Replacements in an antibody Fv against a metal-sensing repressor

The target was a metal-sensing transcriptional repressor from Eggerthellaceae, possibly a single domain of it.

Target sequence: MTDPTPAAQACCGKQKDTPRSDELQADLTRRINRAIGQLGGVKAMIEDNRYCGDVLTQLAAVESAVHAISGIVLTNHFHTCVVEQIQAGNEEIVDEALALVKKFSR

Starting Fv, numbered sequentially along each chain: VH: DVQLQESGPSLVKPSQTLSLTCSVTGDTSIYDDWSWIRKFPGNRLEYMGYVNYRGIAIYNPSLKSRISITRDTSKNQYYLDLNSVTTEDTATYYCANSSGEYWGQGTLVTVSA VL: DIVLTQSPATLSVTPGNSVSLSCRASQSIYNELHWYQQKSHESPRLLIKYASTRESGIPSRFRGRGRGTRFRLSINSVETEDFGMYFCQQVWGLTDTFGGGTKLEIK

Folding the sequences together gives this model.
């Protein structure tokens, strides 16, 4: 983690300084809701002692849905916070961005 | 804008495999999942299954022994194979994105000797 | 599997009147239910997602409500373009299912 500058600190705070667009918020919410429904289904399969292969296939689908959500969030971070910091001359944001990519790609 | 088009044979003999292709054009998310749905005579819809953006397929249990849904990401095409068809498989087949925003026009497949 | 039961099977209405269509789930599906319209020779059109959220471009006369096992689609002041089939779809389960449909026809 790089030491924050005032601009980097504001961008990485608990809330975004620049709100997500209504379209992006709706897409993320829709994807979250679907993942919740899928997990509810997996819970029911486990309660019914369903075949483990079928449960694992469903869990893999849930992992894919969560990965998509993470990818969308990360992409937005690059287009907003990272771009703004680089334009402000704060090259240290590159190290923060690389750390985030490592967490997503692990 | 996004367009989906189903293609394949309109007539299939019993016991053979029904094979359909969904071709997708337009600006889609790389995280989209793609579904196959069919409508029987009498206006009953059946969800057949989907393939997610990572290639994992989930099927309707009633079809699980006979169905395969796959994708070719480089061609942006999605495939349905339904084995051992009978006249009860006669239906209009649709592809759609899993959120239901985009649907193909549908293709009627008749299973007849 | 989660069974969706739609009622009535057919609903006859004079344009200008309001109607309500029912969809009942065999188990709780929270709000994980969508409504579709399908006119003759057309593909299904998404109307309402997650029980109550209208899809973009859908007129405000279409309203969805419900949670758990009971869901309703209301159409206030039915217009001539509203006649056709209406289906509910649950997206809670591991594989989606559709209701049997309600045919909305002119009285």
């Amino acid at each position: 983690m790089t030491d924050p500058t005032p601009a980097a600190q504001a961008c990485c705070g608990k809330q975004k300084d620049t709100p997500r667009s209504d379209e992006l918020q709706a897409d993320l919410t829709r994807r979250i809701n679907r993942a919740i429904g899928q997990l509810g289904g997996v819970k029911a399969m486990i309660e019914d002692n369903r075949y483990c292969g079928d449960v694992l296939t469903q869990l893999a689908a849930v992992e894919s849905a969560v990965h998509a959500i993470s990818g969308i969030v990360l992409t937005n971070h690059f287009h907003t916070c990272v771009v703004e910091q680089i334009q402000a001359g704060n090259e240290e944001i590159v190290d923060e961005a690389l750390a985030l990519v490592k967490k997503f790609s692990r | 804008d996004v367009q989906l088009q189903e293609s394949g044979p309109s007539l299939v003999k019993p016991s053979q495999t029904l094979s359909l292709t969904c071709s997708v054009t337009g600006d889609t998310s790389i995280y989209d999942d793609w579904s196959w749905i069919r409508k029987f005579p009498g206006n009953r819809l059946e969800y057949m299954g989907y393939v997610n953006y990572r290639g994992i397929a989930i099927y309707n249990p009633s079809l699980k022994s006979r169905i395969s849904i796959t994708r070719d990401t480089s061609k942006n095409q999605y495939y349905l194979d339904l084995n051992s068809v009978t006249t009860e498989d006669t239906a209009t087949y649709y592809c759609a994105n899993s959120s239901g925003e985009y649907w193909g026009q549908g293709t009627l497949v008749t299973v007849s000797a | 599997d989660i069974v969706l039961t739609q009622s009535p099977a057919t609903l006859s209405v004079t344009p200008g009147n309001s109607v309500s269509l029912s969809c009942r789930a065999s188990q709780s599906i929270y709000n994980e239910l969508h409504w579709y319209q399908q006119k003759s020779h057309e593909s299904p059109r998404l109307l309402i997602k997650y029980a109550s959220t209208r899809e973009s471009g859908i007129p405000s006369r279409f309203r969805g409500r419900g949670r758990g096992t009971r869901f309703r689609l209301s159409i206030n002041s039915v217009e001539t373009e509203d006649f056709g089939m209406y289906f509910c779809q649950q997206v809670w389960g591991l594989t989606d299912t559709f209701g049997g449909g309600t045919k909305l026809e002119i009285k």

Nothing was measured experimentally; all structures and binding effects were computational predictions.

Trial 1 made VH D32W, VH Y53G and VL W92N. VH Asp32 had paired with target Arg31, VH Tyr53 had hydrogen-bonded to the target backbone at Ser64 and Ala68, and VL Trp92 had rested on target Gly37. In predicted binding, the variant was far inferior to the starting design, which remained the incumbent. No reliable pose emerged. Losing a salt bridge and two aromatic contacts at once was the likely cause.

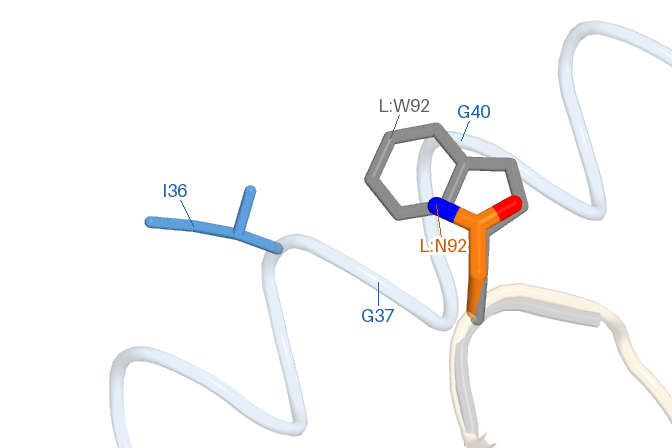
VL W92N near target Ile36, Gly37 and Gly40, overlaid on the earlier pose, with the old side chain gray, the new one orange and target residues blue. Only one of the repeated predictions is pictured each time, with dashes for its possible hydrogen bonds; the text goes by what most predictions agree on, which may be fewer bonds.

Trial 2 made VH R54E and VL Y50W. VH Arg54 had lain against target Ser64 and His67, while VL Tyr50 had touched target Arg30 and Asn33 and hydrogen-bonded to the Arg30 backbone. Computed affinity climbed, and both replacements were kept. VH Glu54 hydrogen-bonded to target Ser64 and formed a salt bridge with target Arg106. VL Trp50 stayed against target Arg30 without the hydrogen bond. An acid probably suited the neighborhood of Arg106 better than another arginine, although neither replacement was tested alone.

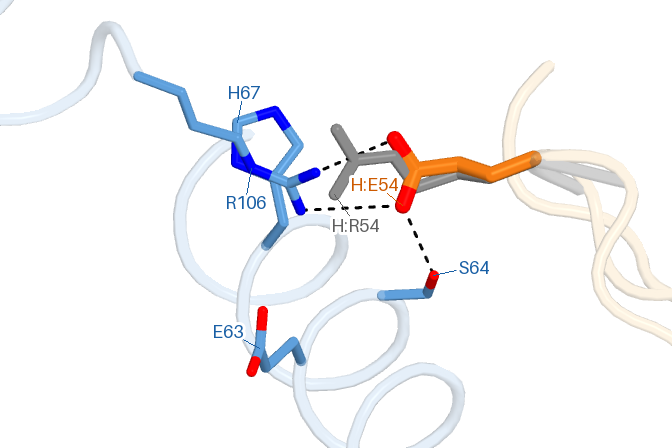
VH R54E with target Glu63, Ser64, His67 and Arg106.

Trial 3 made VH S99Y, VH E101D and VL E32H. In the incumbent, VH Ser99 and Glu101 had no consistent target contact, and VL Glu32 touched target Asn33. The prediction read as a probable gain in affinity, and all three were carried forward. VH Tyr99 lay against target Arg30 and Arg34, VH Asp101 paired with Arg30, and VL His32 hydrogen-bonded to the target backbone at Asn33 and Gly37. Putting two idle positions to work plausibly helped, despite a lost hydrogen bond between the VL Val91 backbone and target Arg34.

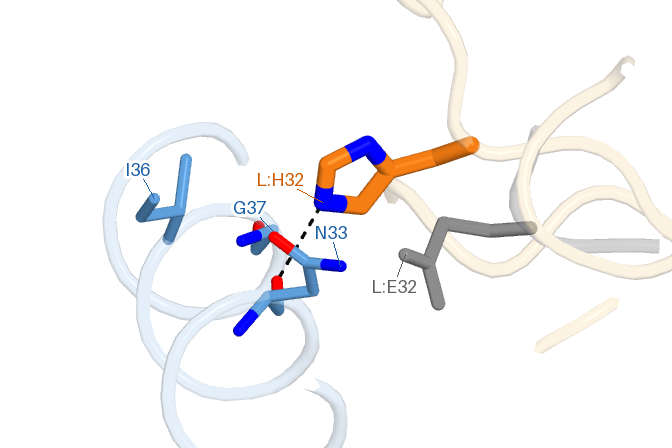
VL E32H with target Asn33, Ile36 and Gly37.

Trial 4 made VH Y31P, VH I58V and VL L94M. VH Tyr31 had covered target Ala68, Gly71 and Ile72, VH Ile58 had touched target Gln58 and Ala61, and VL Leu94 had met target Gly41, Met45 and Gln58. Modelled binding suffered badly, and the incumbent stayed. VH Pro31 kept only a backbone hydrogen bond to target Arg31, VH Val58 grazed target Gln58, and VL Met94 retained just target Met45. Thinner nonpolar packing at all three sites probably explained the drop.

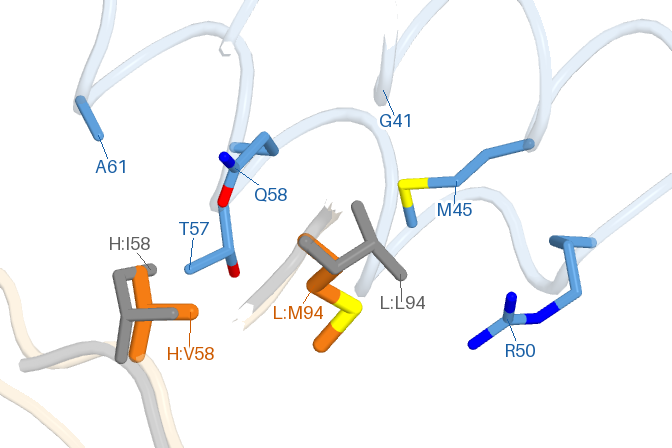
VL L94M and VH I58V with target Gly41, Met45, Gln58 and Ala61.

Trial 5 made VH E54D, VL H32F and VL L94V. VH Glu54 had hydrogen-bonded to target Ser64, VL His32 had bonded to the target backbone, and VL Leu94 had reached target Gly41, Met45 and Gln58. Grafting these onto the incumbent greatly loosened its predicted grip, and they were dropped. The complex could not be modelled with confidence. Phenylalanine lacks histidine's hydrogen-bonding nitrogens and the other two side chains were shortened, any of which could have mattered.

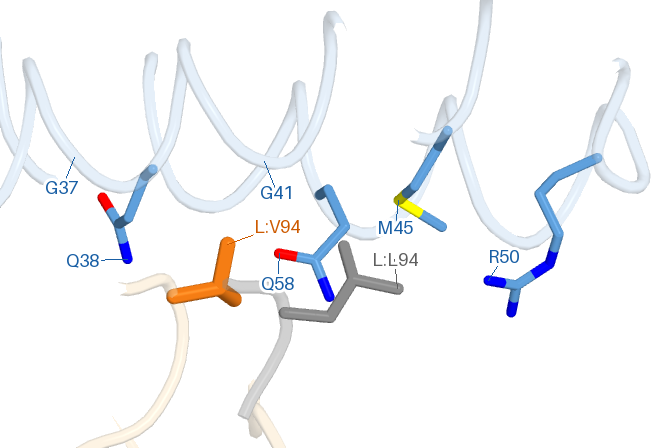
VL L94V with target Gly41, Met45 and Gln58.

Trial 6 made VH S98Y and VL L94V. VH Ser98 had only brushed target Arg34, while VL Leu94 sat against target Gly41, Met45 and Gln58. With these applied, expected binding went down sharply, and the incumbent stood. The Fv adopted a different pose, with VH Tyr98 against target Arg34 and VL Val94 faintly touching target Ala26 and Arg30. Valine may have been too short to anchor the loop at its former site.

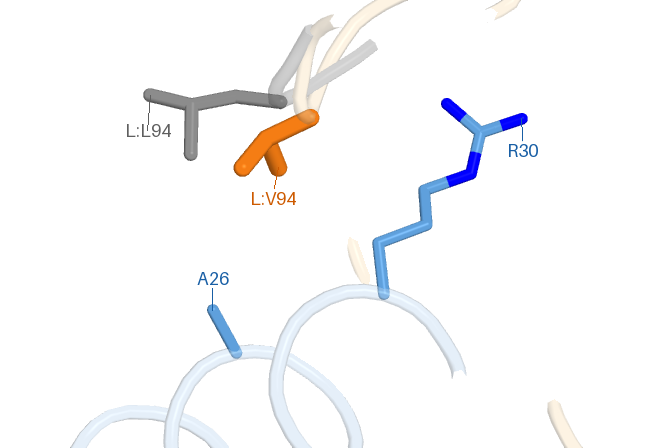
VL L94V with target Ala26 and Arg30, the old binder overlaid on the new pose.

Trial 7 made VH D33Y, S98Y and Y99F. VH Asp33 had formed a salt bridge with target Arg34, VH Ser98 had grazed that arginine, and VH Tyr99 had touched target Arg30 and Arg34. In predicted binding, this variant was superior and became the incumbent. VH Tyr98 packed against and hydrogen-bonded to target Arg34, VH Phe99 added target Arg31 to its contacts, and VH Tyr33 touched the target only lightly. VL Trp50 and Val91 also closed on Arg34, and VH Glu54 regained a lapsed salt bridge to target Arg106. Rings can stack against arginine's flat, charged group, and this enclosure may have outweighed the lost VH Asp33 bridge. The result also cast suspicion on VL L94V in trial 6.

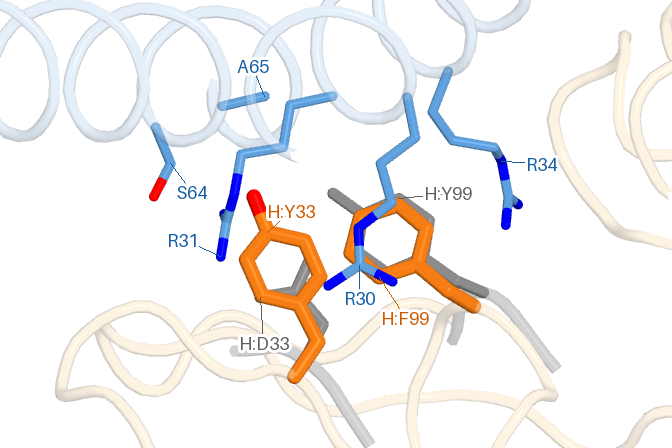
VH Y99F and D33Y with target Arg30, Arg31, Arg34, Ser64 and Ala65.

Trial 8 made VH I56S, VH F99Y and VL G93L. VH Ile56 had rested on target Ala60, VH Phe99 had spanned target Arg30, Arg31 and Arg34, and VL Gly93 had skimmed target Gly37. Computed affinity slipped a long way, so nothing was kept. VH Ser56 made no lasting contact and VH Tyr99 missed Arg34, though VL Leu93 reached target Gly41 and Met45. Hydrogen bonds from VH Tyr50 to target Gln38, and from VH Asn52 and Tyr53 to target Ser64, disappeared. The new contacts apparently could not offset this disturbance of CDR-H2.

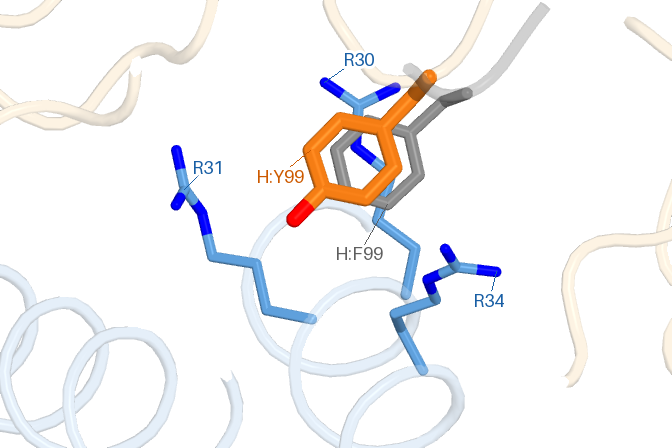
VH F99Y with target Arg30, Arg31 and Arg34.

Trial 9 made VH Y98E, VL W50Y and VL L94V. VH Tyr98 and VL Trp50 had both pressed on target Arg34, and VL Leu94 had covered target Gly41, Val42, Met45 and Gln58. The modelling pointed to a probable large loss in affinity, and the incumbent held. VH Glu98 scarcely reached Arg34, VL Tyr50 kept only target Asn33, and VL Val94 lost Val42 and Gln58. VH Phe99 also left Arg34. An opposite charge did not seem to substitute for the rings around that arginine.

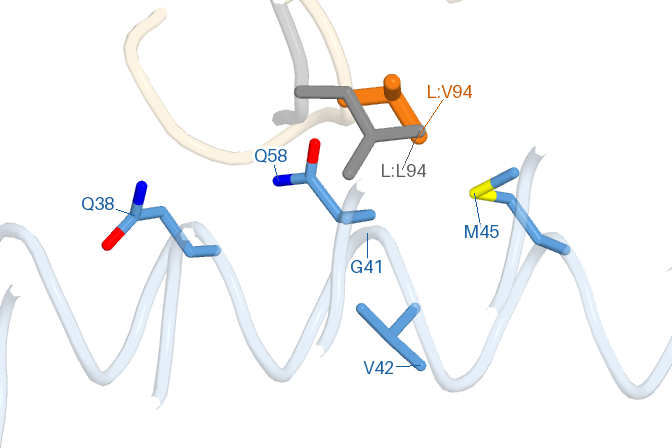
VL L94V with target Gly41, Val42, Met45 and Gln58.

Trial 10 made VH Y31F and VL L94R. VH Tyr31 had lain over target Ala68, Gly71 and Ile72, and VL Leu94 had occupied the patch around target Val42 and Met45. Predicted binding suffered severely, and both were discarded. No dependable pose was found. Placing a charge on a largely nonpolar patch seemed the likelier problem, though the missing tyrosine hydroxyl could not be excluded.

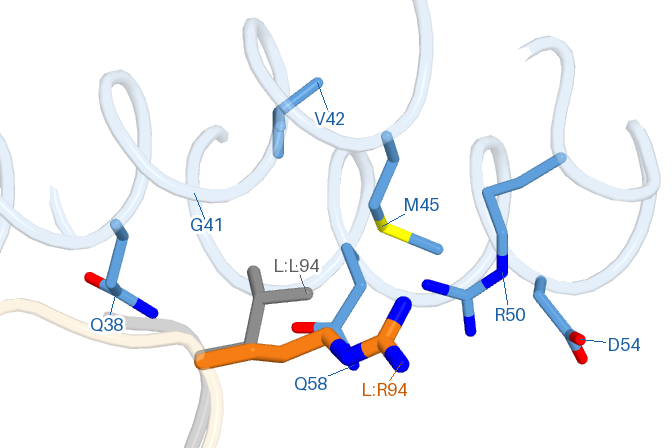
VL L94R near target Gly41, Val42, Met45 and Gln58, overlaid on the earlier pose.

Trial 11 made VH Y31E, Y53R and Y98F. VH Tyr31 and Tyr53 had packed along the target helix around Ala68, and VH Tyr98 had hydrogen-bonded to target Arg34. These replacements markedly loosened the modelled grip and were not retained. VH Glu31 paired with target Arg30, while VH Asp101 lost its own bridge there. VH Arg53 found no stable partner, and VH Phe98 touched Arg34 without a hydrogen bond. Trading one salt bridge for another probably did little to repay the lost tyrosine contacts.

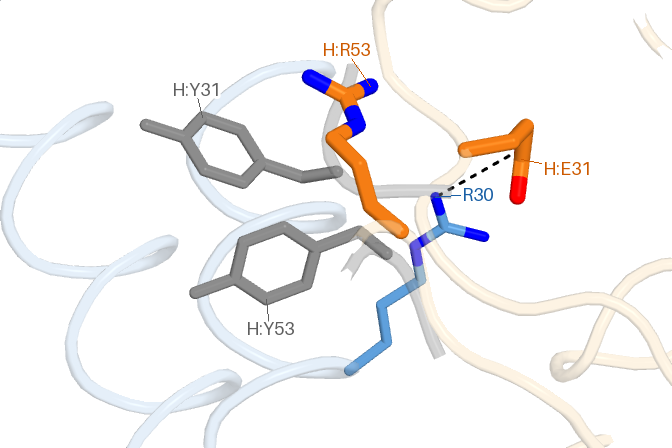
VH Y31E and Y53R with target Arg30, the old binder overlaid on the new pose.

Trial 12 made VH E54D and F99Y. VH Glu54 had linked target Ser64 and Arg106, and VH Phe99 had contacted target Arg30, Arg31 and Arg34. With this pair, expected binding went down, leaving the incumbent in place. VH Asp54 kept the Ser64 hydrogen bond but not the salt bridge, presumably because it was one carbon shorter. VH Tyr99 lost Arg31. Either loss could have contributed.

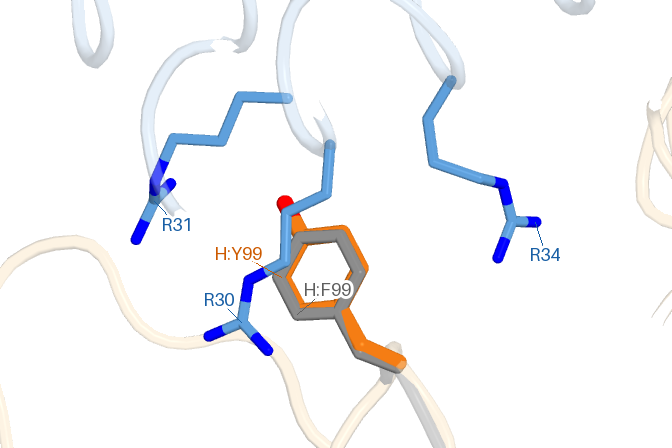
VH F99Y beside target Arg30, Arg31 and Arg34.

Trial 13 made VH D101R, VL W92Q and VL L94I. VH Asp101 had paired with target Arg30, VL Trp92 had covered target Ile36, Gly37 and Gly40, and VL Leu94 had filled the adjoining patch. In computed binding, the variant was far inferior to the incumbent and was set aside. VH Arg101 had no steady partner, and VL Lys49 now lay close to the like-charged target Arg30. VL Gln92 made only glancing contacts, and VL Ile94 missed target Val42. Repulsion and poorer packing probably acted together.

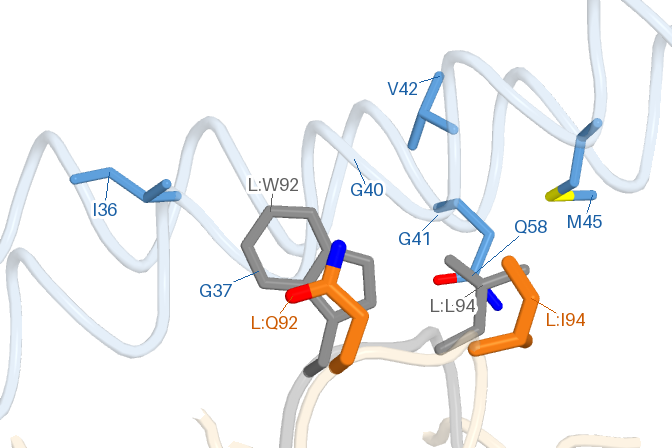
VL L94I and W92Q with target Ile36, Gly37, Gly40, Val42 and Met45.

Trial 14 made VH I56S and VL H32F. VH Ile56 had touched target Ala60, and VL His32 had packed against target Asn33 and hydrogen-bonded to its backbone. Predicted affinity slipped steeply, and neither was kept. The variant had no credible pose. Removing a nonpolar contact and a hydrogen bond on separate target helices may have unsettled the complex.

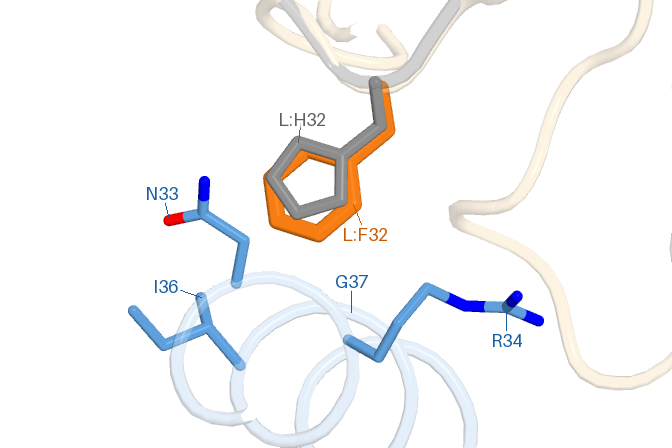
VL H32F near target Asn33, Arg34 and Gly37, overlaid on the earlier pose.

Trial 15 made VL W92R, G93A and D96L. VL Trp92 had lain across target Ile36, Gly37 and Gly40, VL Gly93 had grazed Gly37, and VL Asp96 had paired with target Arg34. The computed verdict was a probable heavy loss in affinity, and the incumbent remained. The pose was too uncertain to assign contacts. Removing an acid and adding a base likely suited this arginine-rich helix poorly, as did losing the flat tryptophan ring.

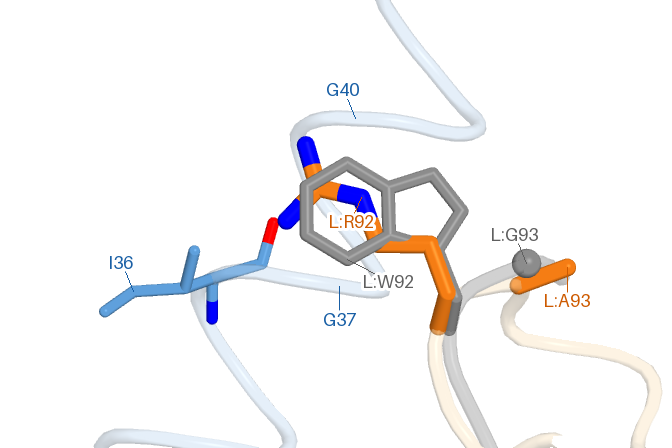
VL W92R and G93A near target Ile36, Gly37 and Gly40, overlaid on the earlier pose.

Trial 16 made VH I58V, Y98W and D101R. VH Ile58 had touched target Gln58 and Ala61, VH Tyr98 had hydrogen-bonded to target Arg34, and VH Asp101 had paired with target Arg30. Modelled binding suffered greatly, and all three were dropped. VH Val58 lost Ala61, while VH Trp98 touched Arg34 and target Gln38 without the hydrogen bond. As in trial 13, VH Arg101 went unpaired, VL Lys49 approached Arg30, and the bridge from VH Glu54 to target Arg106 vanished. The charge reversal was therefore a reasonable suspect.

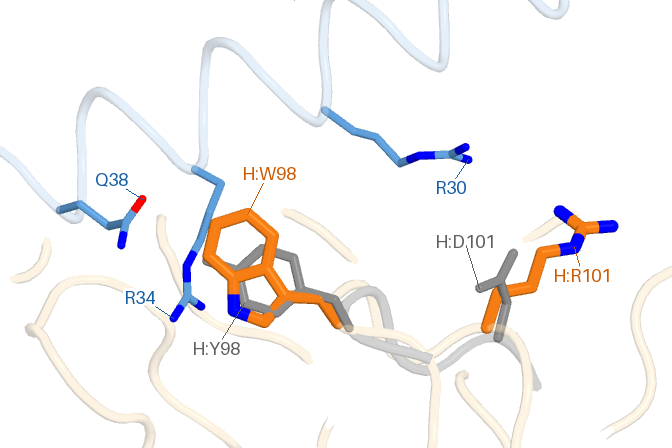
VH Y98W and D101R with target Arg30, Arg34 and Gln38.

The best design overall came from trial 7, carrying VH D33Y, R54E, S98Y, S99F and E101D with VL E32H and Y50W. It was predicted to bind far better than the starting Fv, with moderate confidence in the modelled interface.

Final sequence: VH: DVQLQESGPSLVKPSQTLSLTCSVTGDTSIYDYWSWIRKFPGNRLEYMGYVNYEGIAIYNPSLKSRISITRDTSKNQYYLDLNSVTTEDTATYYCANYFGDYWGQGTLVTVSA VL: DIVLTQSPATLSVTPGNSVSLSCRASQSIYNHLHWYQQKSHESPRLLIKWASTRESGIPSRFRGRGRGTRFRLSINSVETEDFGMYFCQQVWGLTDTFGGGTKLEIK

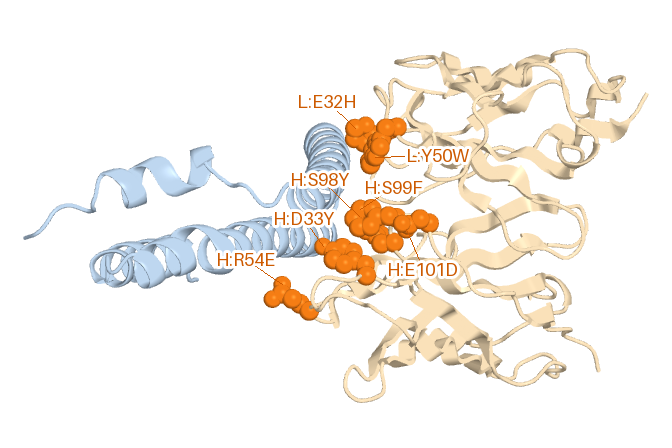
The final complex, with the target pale blue, the binder pale orange and side chains that differ from the start as orange spheres.

Every trial combined replacements, so preferences at single positions remained inferences. The predictions favored surrounding target Arg30, Arg31 and Arg34 with aromatic rings, namely VH Tyr98, VH Phe99 and VL Trp50, supported by acids at VH Asp101 and VL Asp96. They also favored VH Glu54, long enough to reach target Arg106, and VL His32, able to hydrogen-bond to the backbone of target Asn33.

Where the target's helices exposed glycines and alanines, the predictions favored bulky side chains lying close against them: VL Trp92 over target Gly37 and Gly40, VL Leu94 by target Gly41, Val42 and Met45, VH Tyr31 and Tyr53 around target Ala68, and VH Ile56 and Ile58 on target Ala60 and Ala61. They favored preserving the hydrogen bonds from VH Tyr50 to target Gln38 and from VH Asn52 and Tyr53 to target Ser64. They argued against adding positive charge near the target's arginines, shrinking or charging the packing residues, and exchanging VL Leu94 even for a similar nonpolar side chain.